The binder in this design run covers a surface where a β-strand lies beside a helix. The target is biotin--[acetyl-CoA-carboxylase] ligase from Bacillota. Its N-terminal strand offers an exposed backbone edge, and the neighbouring helix offers a mix of greasy and polar side chains.

The target sequence is: MFTIYAFDEVSSTNDVLKQQYHIYQDHSVILAHKQTKGRGRFDRVWESQEDLTFSILLKNNYPNELIAPLSVVFALKQYGIQTSVKWPNDILIHGKKLCGILIESIYEGNEKVATVIGIGINLSKKDNLLTKADYVSLPKEELLQKILIQYDQLMMAKSSFLLSSISQYSYLSGRSILLDGIIWKVDGIEEHGYLRVHHQDTIRLLKSEEITLEAIYEKE

The starting design, a 66-residue minibinder, is: MIRVTIEEDDSTIRFVLRKEEGGLKIMHLLIVRFEPGEDLEELIEEGLREALEAFREVLEEAARRR

Predicted starting complex, target first:
């Protein structure tokens, strides 16, 4: 059961939950019309004013790195909108960024006590956006509910279903990437949300919090 | 006043409860999954009772925090 608290304006929906997780219950959702300090990975700025922006507080452990992107992909599929997952945290439409996902853990000492899952979706064309972004024109509250329904269903799914589903929508699989001056072939997304890559006989598992991809090459 | 929307598809009944409390819009989404052949009227009655009880507790907590 999700409880959604809708605000006109916050600094960041993730930050609200991270700072106040002790007063919000499990499955709380912070929805904001506007974020004044919206964040992406590595403190990159999410500049969005008419988008769907929300965060989910979960006090139990789930494979959120798989569930979160799939919840968006499956919700959009119900509108006939085909998307892909660009590891680690982007949803693409027509090869352009539609959605950003930010997953943050909350610790008390060495103990993980909660996870905050931030999701931002472009719902309107923005004149000041780079050509690397796109949007969908959908009702904000309806889309939120569809995503939460999918999230709830995926939380009960077997790991094998999550892995096969994410592999089906993986943008990077079969492509090559530039990392640390080396061109790596992408094998796919594995358990725990890691990206498996190889160069010749060398295999590497990439963790999202450690890596920024330098370049992405087309499939052969 | 609590606004209630009940929707169903082939496998789920969804209860959406809404109220404004002290300028804050609060919504409660309860998802009930069912198998073919289950009594949907009974599931709707039980789900609505559960959702209303839980939502009133959330609204009372929100009112105390102001």
């Amino acid at each position: 059961m999700f409880t959604i608290y809708a605000f006109d304006e916050v600094s960041s929906t993730n930050d609200v939950l991270k700072q106040q997780y002790h007063i919000y219950q499990d499955h709380s959702v912070i929805l904001a019309h506007k974020q004044t300090k919206g964040r992406g990975r590595f403190d990159r700025v999410w500049e969005s004013q008419e988008d769907l922006t929300f965060s989910i507080l979960l006090k139990n452990n789930y494979p959120n790195e798989l569930i979160a992107p799939l919840s968006v992909v499956f919700a959009l599929k119900q509108y006939g909108i085909q998307t892909s997952v660009k590891w680690p945290n982007d949803i693409l439409i027509h090869g352009k960024k539609l959605c950003g996902i930010l997953i943050e853990s909350i610790y008390e000492g060495n103990e993980k006590v909660a996870t905050v899952i931030g999701i931002g979706i472009n719902l309107s064309k923005k004149d000041n956006l780079l050509t690397k972004a796109d949007y969908v024109s959908l009702p904000k509250e309806e889309l939120l509910q569809k995503i939460l329904i999918q999230y709830d269903q995926l939380m009960m799914a077997k790991s094998s279903f999550l892995l096969s589903s994410i592999s089906q929508y993986s943008y990077l699989s079969g492509r090559s990437i530039l990392l640390d001056g080396i061109i790596w072939k992408v094998d796919g997304i594995e358990e725990h949300g890691y990206l498996r890559v190889h160069h010749q006989d060398t295999i590497r598992l990439l963790k999202s919090e450690e890596i920024t991809l330098e370049a992405i090459y087309e499939k052969e | 006043m609590i606004r209630v929307t009940i929707e169903e598809d082939d496998s789920t009944i969804r209860f959406v409860l809404r109220k404004e409390e002290g300028g804050l819009k609060i919504m409660h989404l309860l998802i009930v999954r069912f198998e073919p052949g289950e009594d949907l009227e009974e599931l709707i009655e039980e789900g609505l009772r559960e959702a209303l009880e839980a939502f009133r507790e959330v609204l009372e907590e929100a009112a105390r925090r102001r």

All structures and binding effects described here are computed predictions, not measurements.

In the starting model, the binder's third strand pairs with the target's edge: binder Lys25, Met27 and Leu29 form backbone hydrogen bonds with target Ala6, Ile4 and Phe2, respectively. Further along, binder Ile31 and Arg33 lean on the target helix, which the binder's second strand also reaches. The binder's first helix covers target Met1, Thr3 and Tyr5. Each trial edits the best design so far, called the template, and is judged against it.

Trial 1 makes the edits R33L+E50F. Binder Arg33 forms a salt bridge with target Asp152 and lies against Gln153 and Met156, while binder Glu50 touches target Met1. In the prediction, this pair tends to worsen binding. Phe50 still touches Met1, but Leu33 reaches only Met156. Leaving Asp152 without a polar partner is a plausible cost, although the two edits cannot be separated. The template stays as it is.

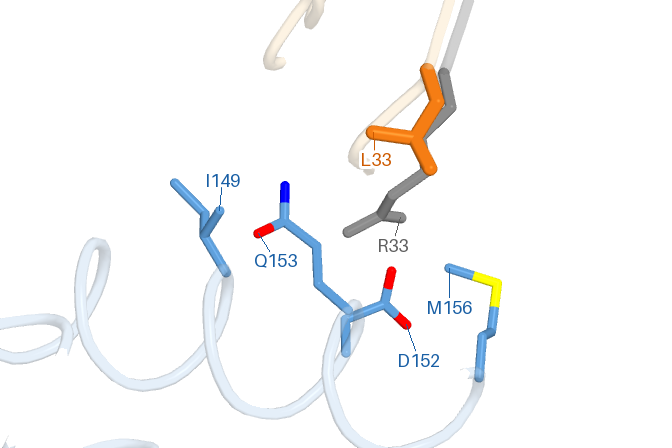
The R33L edit, with the old side chain in gray, the new one in orange, and target Ile149, Asp152, Gln153 and Met156 in blue. Only one of the repeated predictions is pictured each time, with dashes for its possible hydrogen bonds; the text follows the consensus of the predictions, so the two can differ.

Trial 2 tries E21M+L30F. Binder Glu21 has no lasting contact with the target, and binder Leu30 rests on target Met1. The computed effect on binding, judged against the template, is a reduction. Met21 finds no partner either, and Phe30 only grazes Met1. The looser contact may matter, but so may the change at position 21. Neither edit is kept.

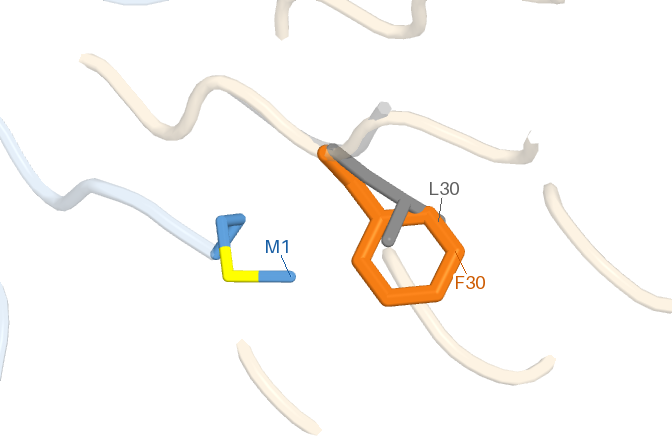
The L30F edit beside target Met1.

Trial 3 is the single edit L24P, near the start of the binder's third strand, where Leu24 sits against the rings of target Tyr5 and Phe7. Introducing it lowers the predicted affinity. Pro24 keeps only the Phe7 contact. Proline lacks a backbone NH and restricts the chain's shape, so it probably disturbs the strand just where pairing with the target begins. Leu24 stays.

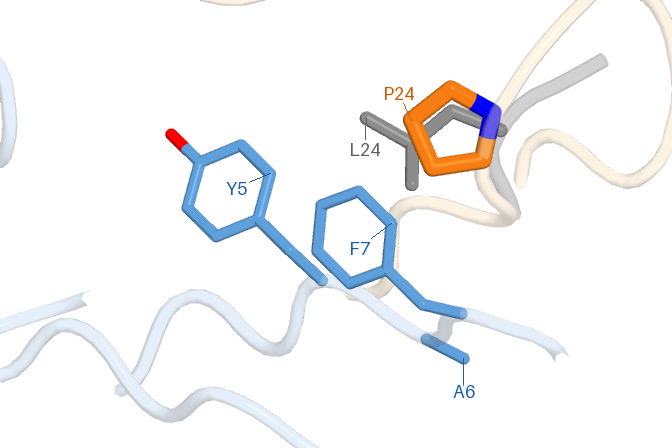
The L24P edit with target Tyr5, Ala6 and Phe7.

Trial 4 makes E38D in a binder loop, where Glu38 has no regular contact with the target. The calculation flags this as probably neutral for affinity. Asp38 does not engage the target either, and shortening a side chain away from the interface while keeping its charge would be expected to do little. The template is unchanged.

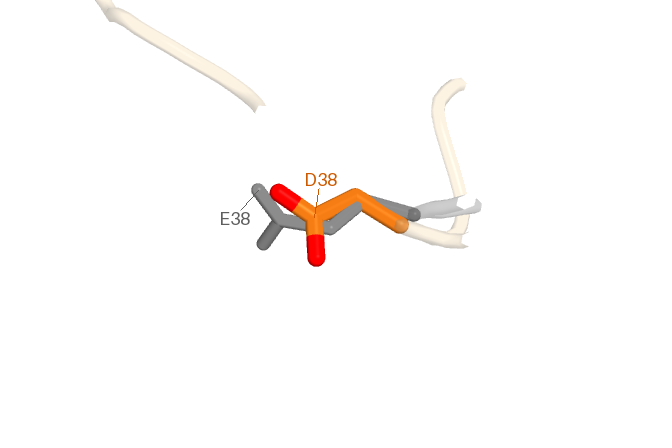
The E38D edit, with no target residue near enough to be drawn.

Trial 5 tests L30M, replacing the binder leucine that rests on target Met1. With this edit, the modelled complex appears about as stable as the template's. Met30 makes the same contact, suggesting that one medium-sized hydrophobic side chain can stand in for another here. The edit is not carried forward.

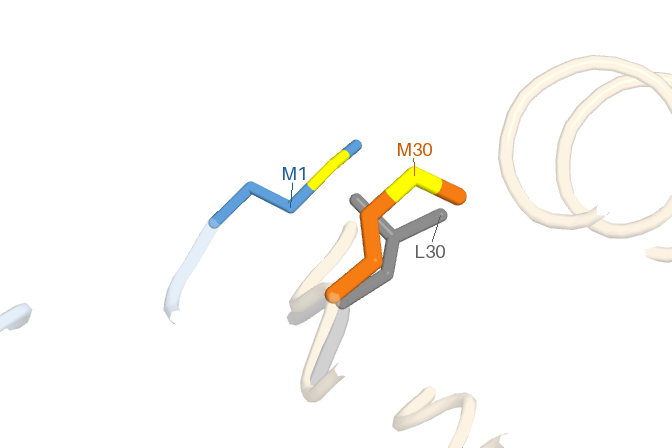
The L30M edit next to target Met1.

Trial 6 makes H28L in the middle of the pairing strand. Binder His28 touches target Met1 and Thr3 and forms a hydrogen bond to the latter. The model suggests that the edit leaves affinity higher than before. Leu28 keeps the Met1 contact and gives up Thr3, so no added contact explains the gain. One reading is that a moderately sized aliphatic group suits the greasy methionine better than a polar ring, whose hydrogen bond may not repay the cost of shedding water. This design becomes the template.

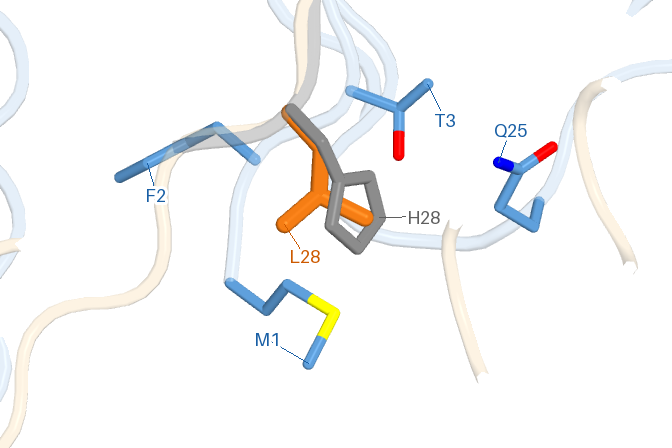
The H28L edit among target Met1, Phe2, Thr3 and Gln25.

Trial 7 combines V16M+L24I. Binder Val16, on the second strand, just brushes target Gln145, and binder Leu24 contacts target Tyr5 and Phe7. Together the edits tend to leave predicted binding alone. Met16 now settles against Gln145, as does binder Leu29, while Ile24 holds Phe7 but loses Tyr5. A gain on the target helix may offset a loss on its strand, or both may be unimportant. Neither edit is adopted.

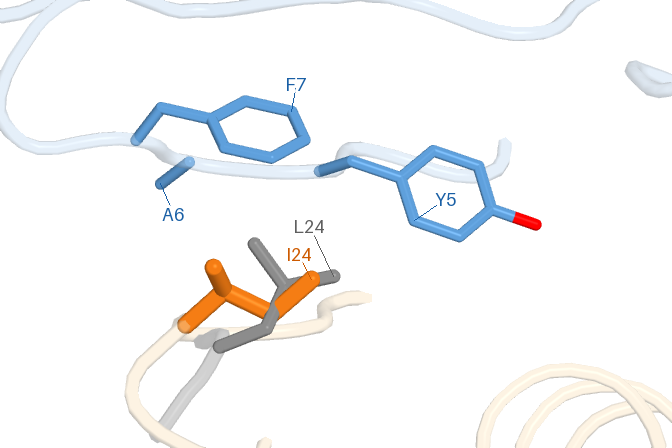
The L24I edit with target Tyr5, Ala6 and Phe7.

Trial 8 introduces I31L+A54F. Binder Ile31 sits against target Ile149 and Asp152, and Ala54, on the binder's first helix, touches target Met1. The predicted effect on binding is a large reduction. The model can no longer place the binder reliably, so there are no new contacts to interpret. A phenyl ring may not fit where a methyl group sat, and leucine's different branching could spoil the fit against the target helix, but either edit could be responsible. Both are dropped.

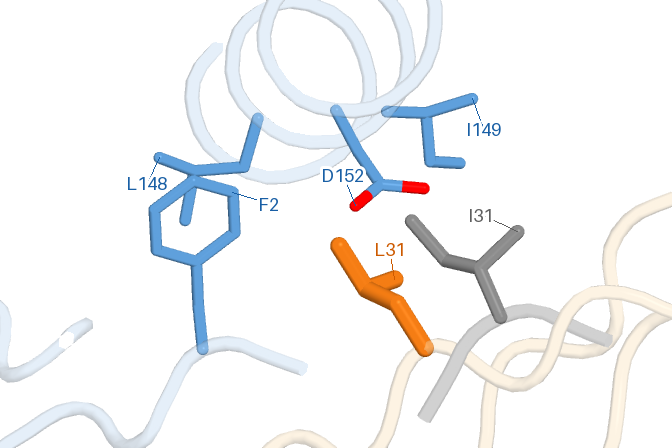
The I31L edit with target Phe2, Leu148, Ile149 and Asp152.

Trial 9 makes M27I+R33Y. Binder Met27 pairs with the backbone of target Ile4 and also presses against that residue. In the current template, binder Arg33 forms its salt bridge with target Asp152 and touches Gln153 and Met156. Introducing the pair raises the computed affinity.

Ile27 keeps both interactions with Ile4. Tyr33 forms a hydrogen bond to Asp152 and lies across Asp152, Gln153 and Met156. Elsewhere, binder Lys25 gains packing with target Ala6, and binder Glu50 loses touch with target Met1. Tyrosine plausibly gives the helix a broad face while still offering the aspartate a polar partner, and β-branched isoleucine may steady the strand. This trial cannot divide the credit, and both edits enter the template.

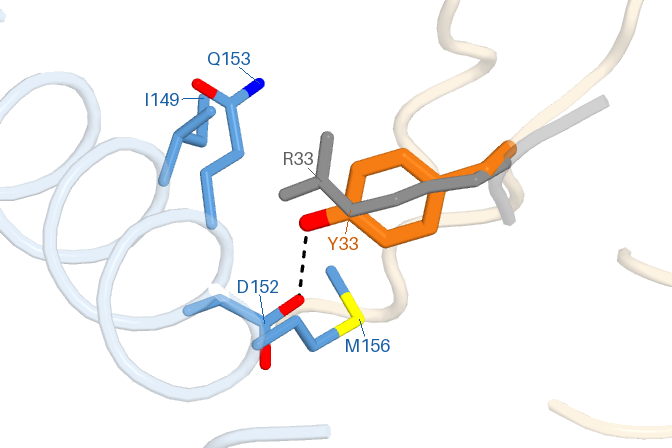
The R33Y edit with target Ile149, Asp152, Gln153 and Met156.

Trial 10 applies L28F+A54V to two binder residues, Leu28 and Ala54, that both touch target Met1. The prediction flags a large loss of affinity, and no dependable bound arrangement emerges. Both edits add bulk around the same methionine, so crowding is a reasonable guess. Ala54 is also enlarged in trial 8, which casts suspicion on it, though it changes alone in neither case. The template keeps Leu28 and Ala54.

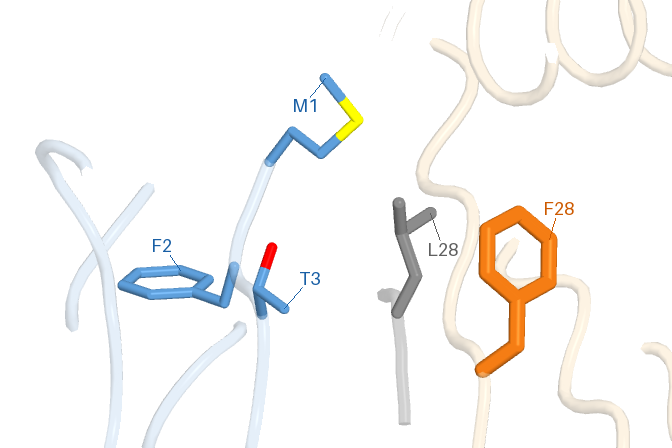
The L28F edit, with the variant laid onto the earlier design's pose, near target Met1, Phe2 and Thr3.

Trial 11 brings together T12Y+K25E+I27M. Binder Thr12 only skims target Gln153. Binder Lys25 pairs with and rests on target Ala6 while forming a salt bridge with Glu141, and binder Ile27 holds target Ile4. Carrying all three edits, the modelled complex appears roughly as stable as the template's.

Tyr12 now lies against target Ile149, and Met27 preserves the Ile4 contacts. Glu25 keeps the backbone pairing but brings a negative charge close to Glu141. Binder Arg14 gains a hydrogen bond to target Gln145, and binder Glu50 returns to target Met1. The added contacts and the charge repulsion may cancel out. The template does not change.

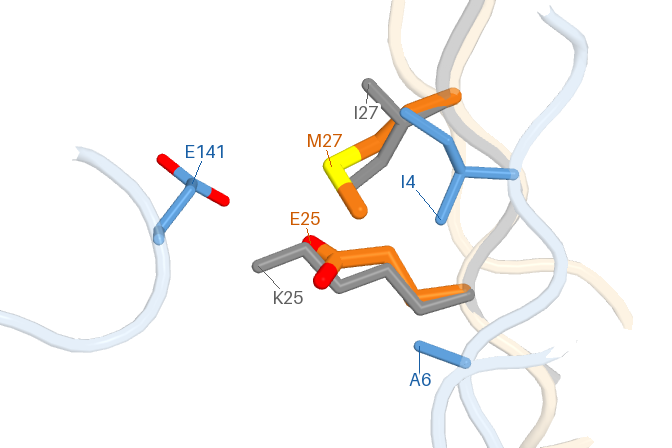
The I27M and K25E edits with target Ile4, Ala6 and Glu141.

Trial 12 tests V16Q+L29V. Binder Val16 makes glancing contact with target Gln145, while binder Leu29 pairs with the backbone of target Phe2 and nestles against Phe2 and Leu148. The model suggests that affinity ends up far lower than before, and it finds no trustworthy placement for the binder. Valine may be too short to bridge the target's strand and helix as leucine does, though a polar glutamine at position 16 could also hurt. Both edits are discarded.

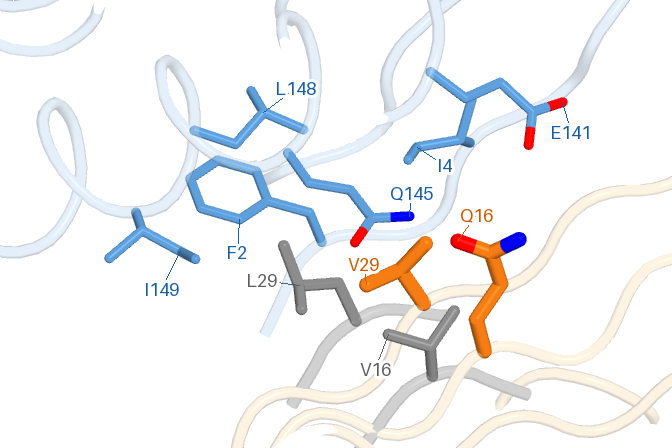
The L29V and V16Q edits, with the variant laid onto the earlier design's pose, beside target Phe2, Ile4, Glu141, Gln145, Leu148 and Ile149.

Trial 13 makes T12Y+R14T+K25L. On the binder's second strand, Thr12 skims target Gln153 and Arg14 leans on target Ile149. Binder Lys25 contacts target Ala6 and has its salt bridge to Glu141. This combination tends to improve predicted binding.

Tyr12 and Thr14 both meet Ile149, and Leu25 retains the backbone bond and packing with Ala6, although the salt bridge is gone. Better cover for the hydrophobic Ile149 may help, as may threonine's preference for strands. Unlike the glutamate of trial 11, Leu25 also puts no like charge near Glu141. No single edit can claim the gain, and all three join the template.

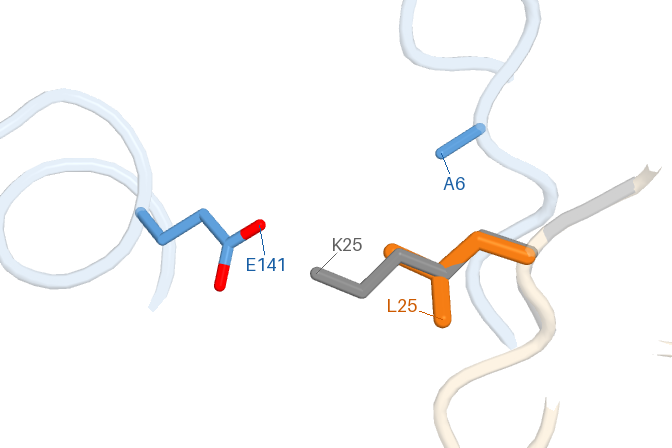
The K25L edit with target Ala6 and Glu141.

Trial 14 revisits L30F, this time alone, with binder Leu30 still resting on target Met1. The computed effect on binding is neutral. Phe30 sits against Met1, while binder Val58 loses its contact with target Tyr5. The ring thus seems tolerated here, hinting that the loss in trial 2 comes from E21M or from the different template. Leu30 is retained.

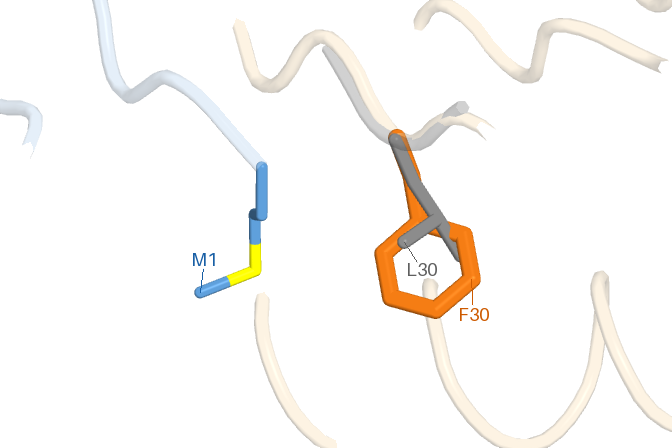
The L30F edit alongside target Met1.

Trial 15 tries L24P+I26V+E61D. Binder Leu24 touches target Tyr5 and Phe7, binder Ile26 also touches Tyr5, and Glu61, on the binder's first helix, has no persistent target contact. Introducing these edits lowers the expected affinity. Pro24 holds neither ring, Val26 still reaches Tyr5, and Asp61 stays out of the interface. Proline is the likeliest cause, given its effect alone in trial 3. None of the edits is kept.

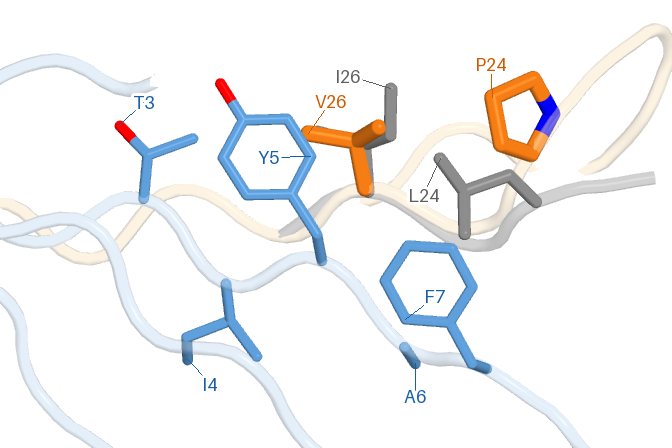
The I26V and L24P edits with target Thr3, Ile4, Tyr5, Ala6 and Phe7.

Trial 16 makes Y33R, restoring the starting residue. Binder Tyr33 forms a hydrogen bond to target Asp152 and covers Asp152, Gln153 and Met156. The model flags a likely loss of affinity. Arg33 touches only Met156 and does not recover its earlier salt bridge. Because this edit comes alone, it supports a contribution from the tyrosine itself, probably through its combination of ring packing and a hydrogen bond. Tyr33 stays.

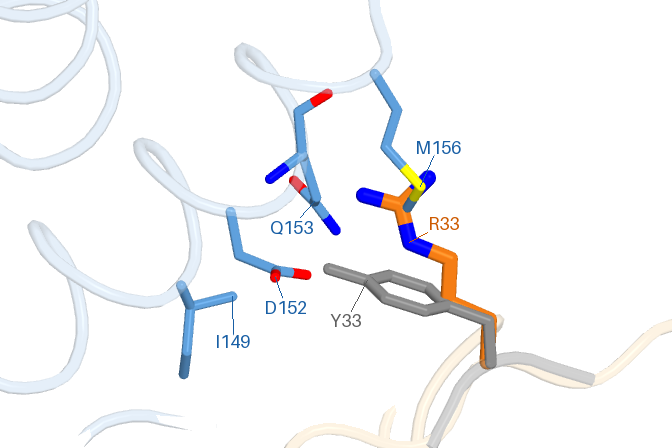
The Y33R edit with target Ile149, Asp152, Gln153 and Met156.

The best design overall comes from trial 13 and carries T12Y+R14T+K25L+M27I+H28L+R33Y. It is predicted to bind far better than the starting design, and its interface is modelled with confidence.

Its sequence is: MIRVTIEEDDSYITFVLRKEEGGLLIILLLIVYFEPGEDLEELIEEGLREALEAFREVLEEAARRR

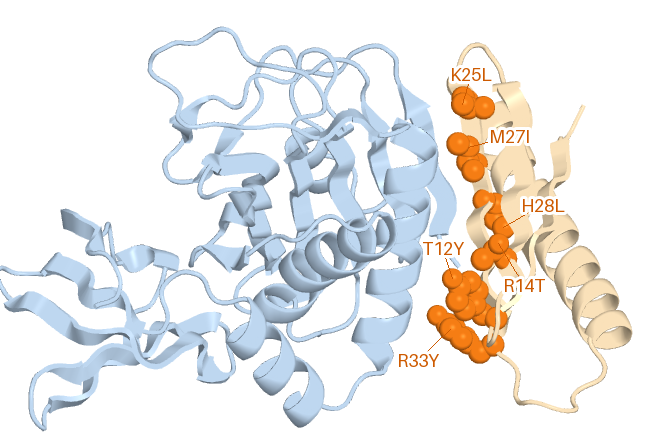
The whole final complex, with the target in pale blue, the binder in pale orange, and side chains that differ from the start as orange spheres.

Against this target, the predictions favor a binder strand that pairs with target Ala6, Ile4 and Phe2 through binder positions 25, 27 and 29 and carries mostly aliphatic side chains. Binder Leu29 spans target Phe2 and Leu148, and binder Leu24 covers target Tyr5 and Phe7. Around target Met1, they favor leucine over histidine at binder position 28, accept leucine, methionine or, in the final design, phenylalanine at 30, and suggest keeping 54 small.

On the target helix, the clearest preference is for tyrosine at binder position 33, offering both a ring and a hydrogen bond to target Asp152. The favored design also surrounds target Ile149 with binder Tyr12, Thr14 and Ile31, and pairs binder Arg18 with target Glu141. The predictions argue against proline at binder position 24 and, more tentatively, a negative charge at 25. The largest predicted losses come with enlarging binder Ala54 or shortening binder Leu29, always alongside another edit, so those two are best left alone, with similar caution for their companion edits I31L, L28F and V16Q.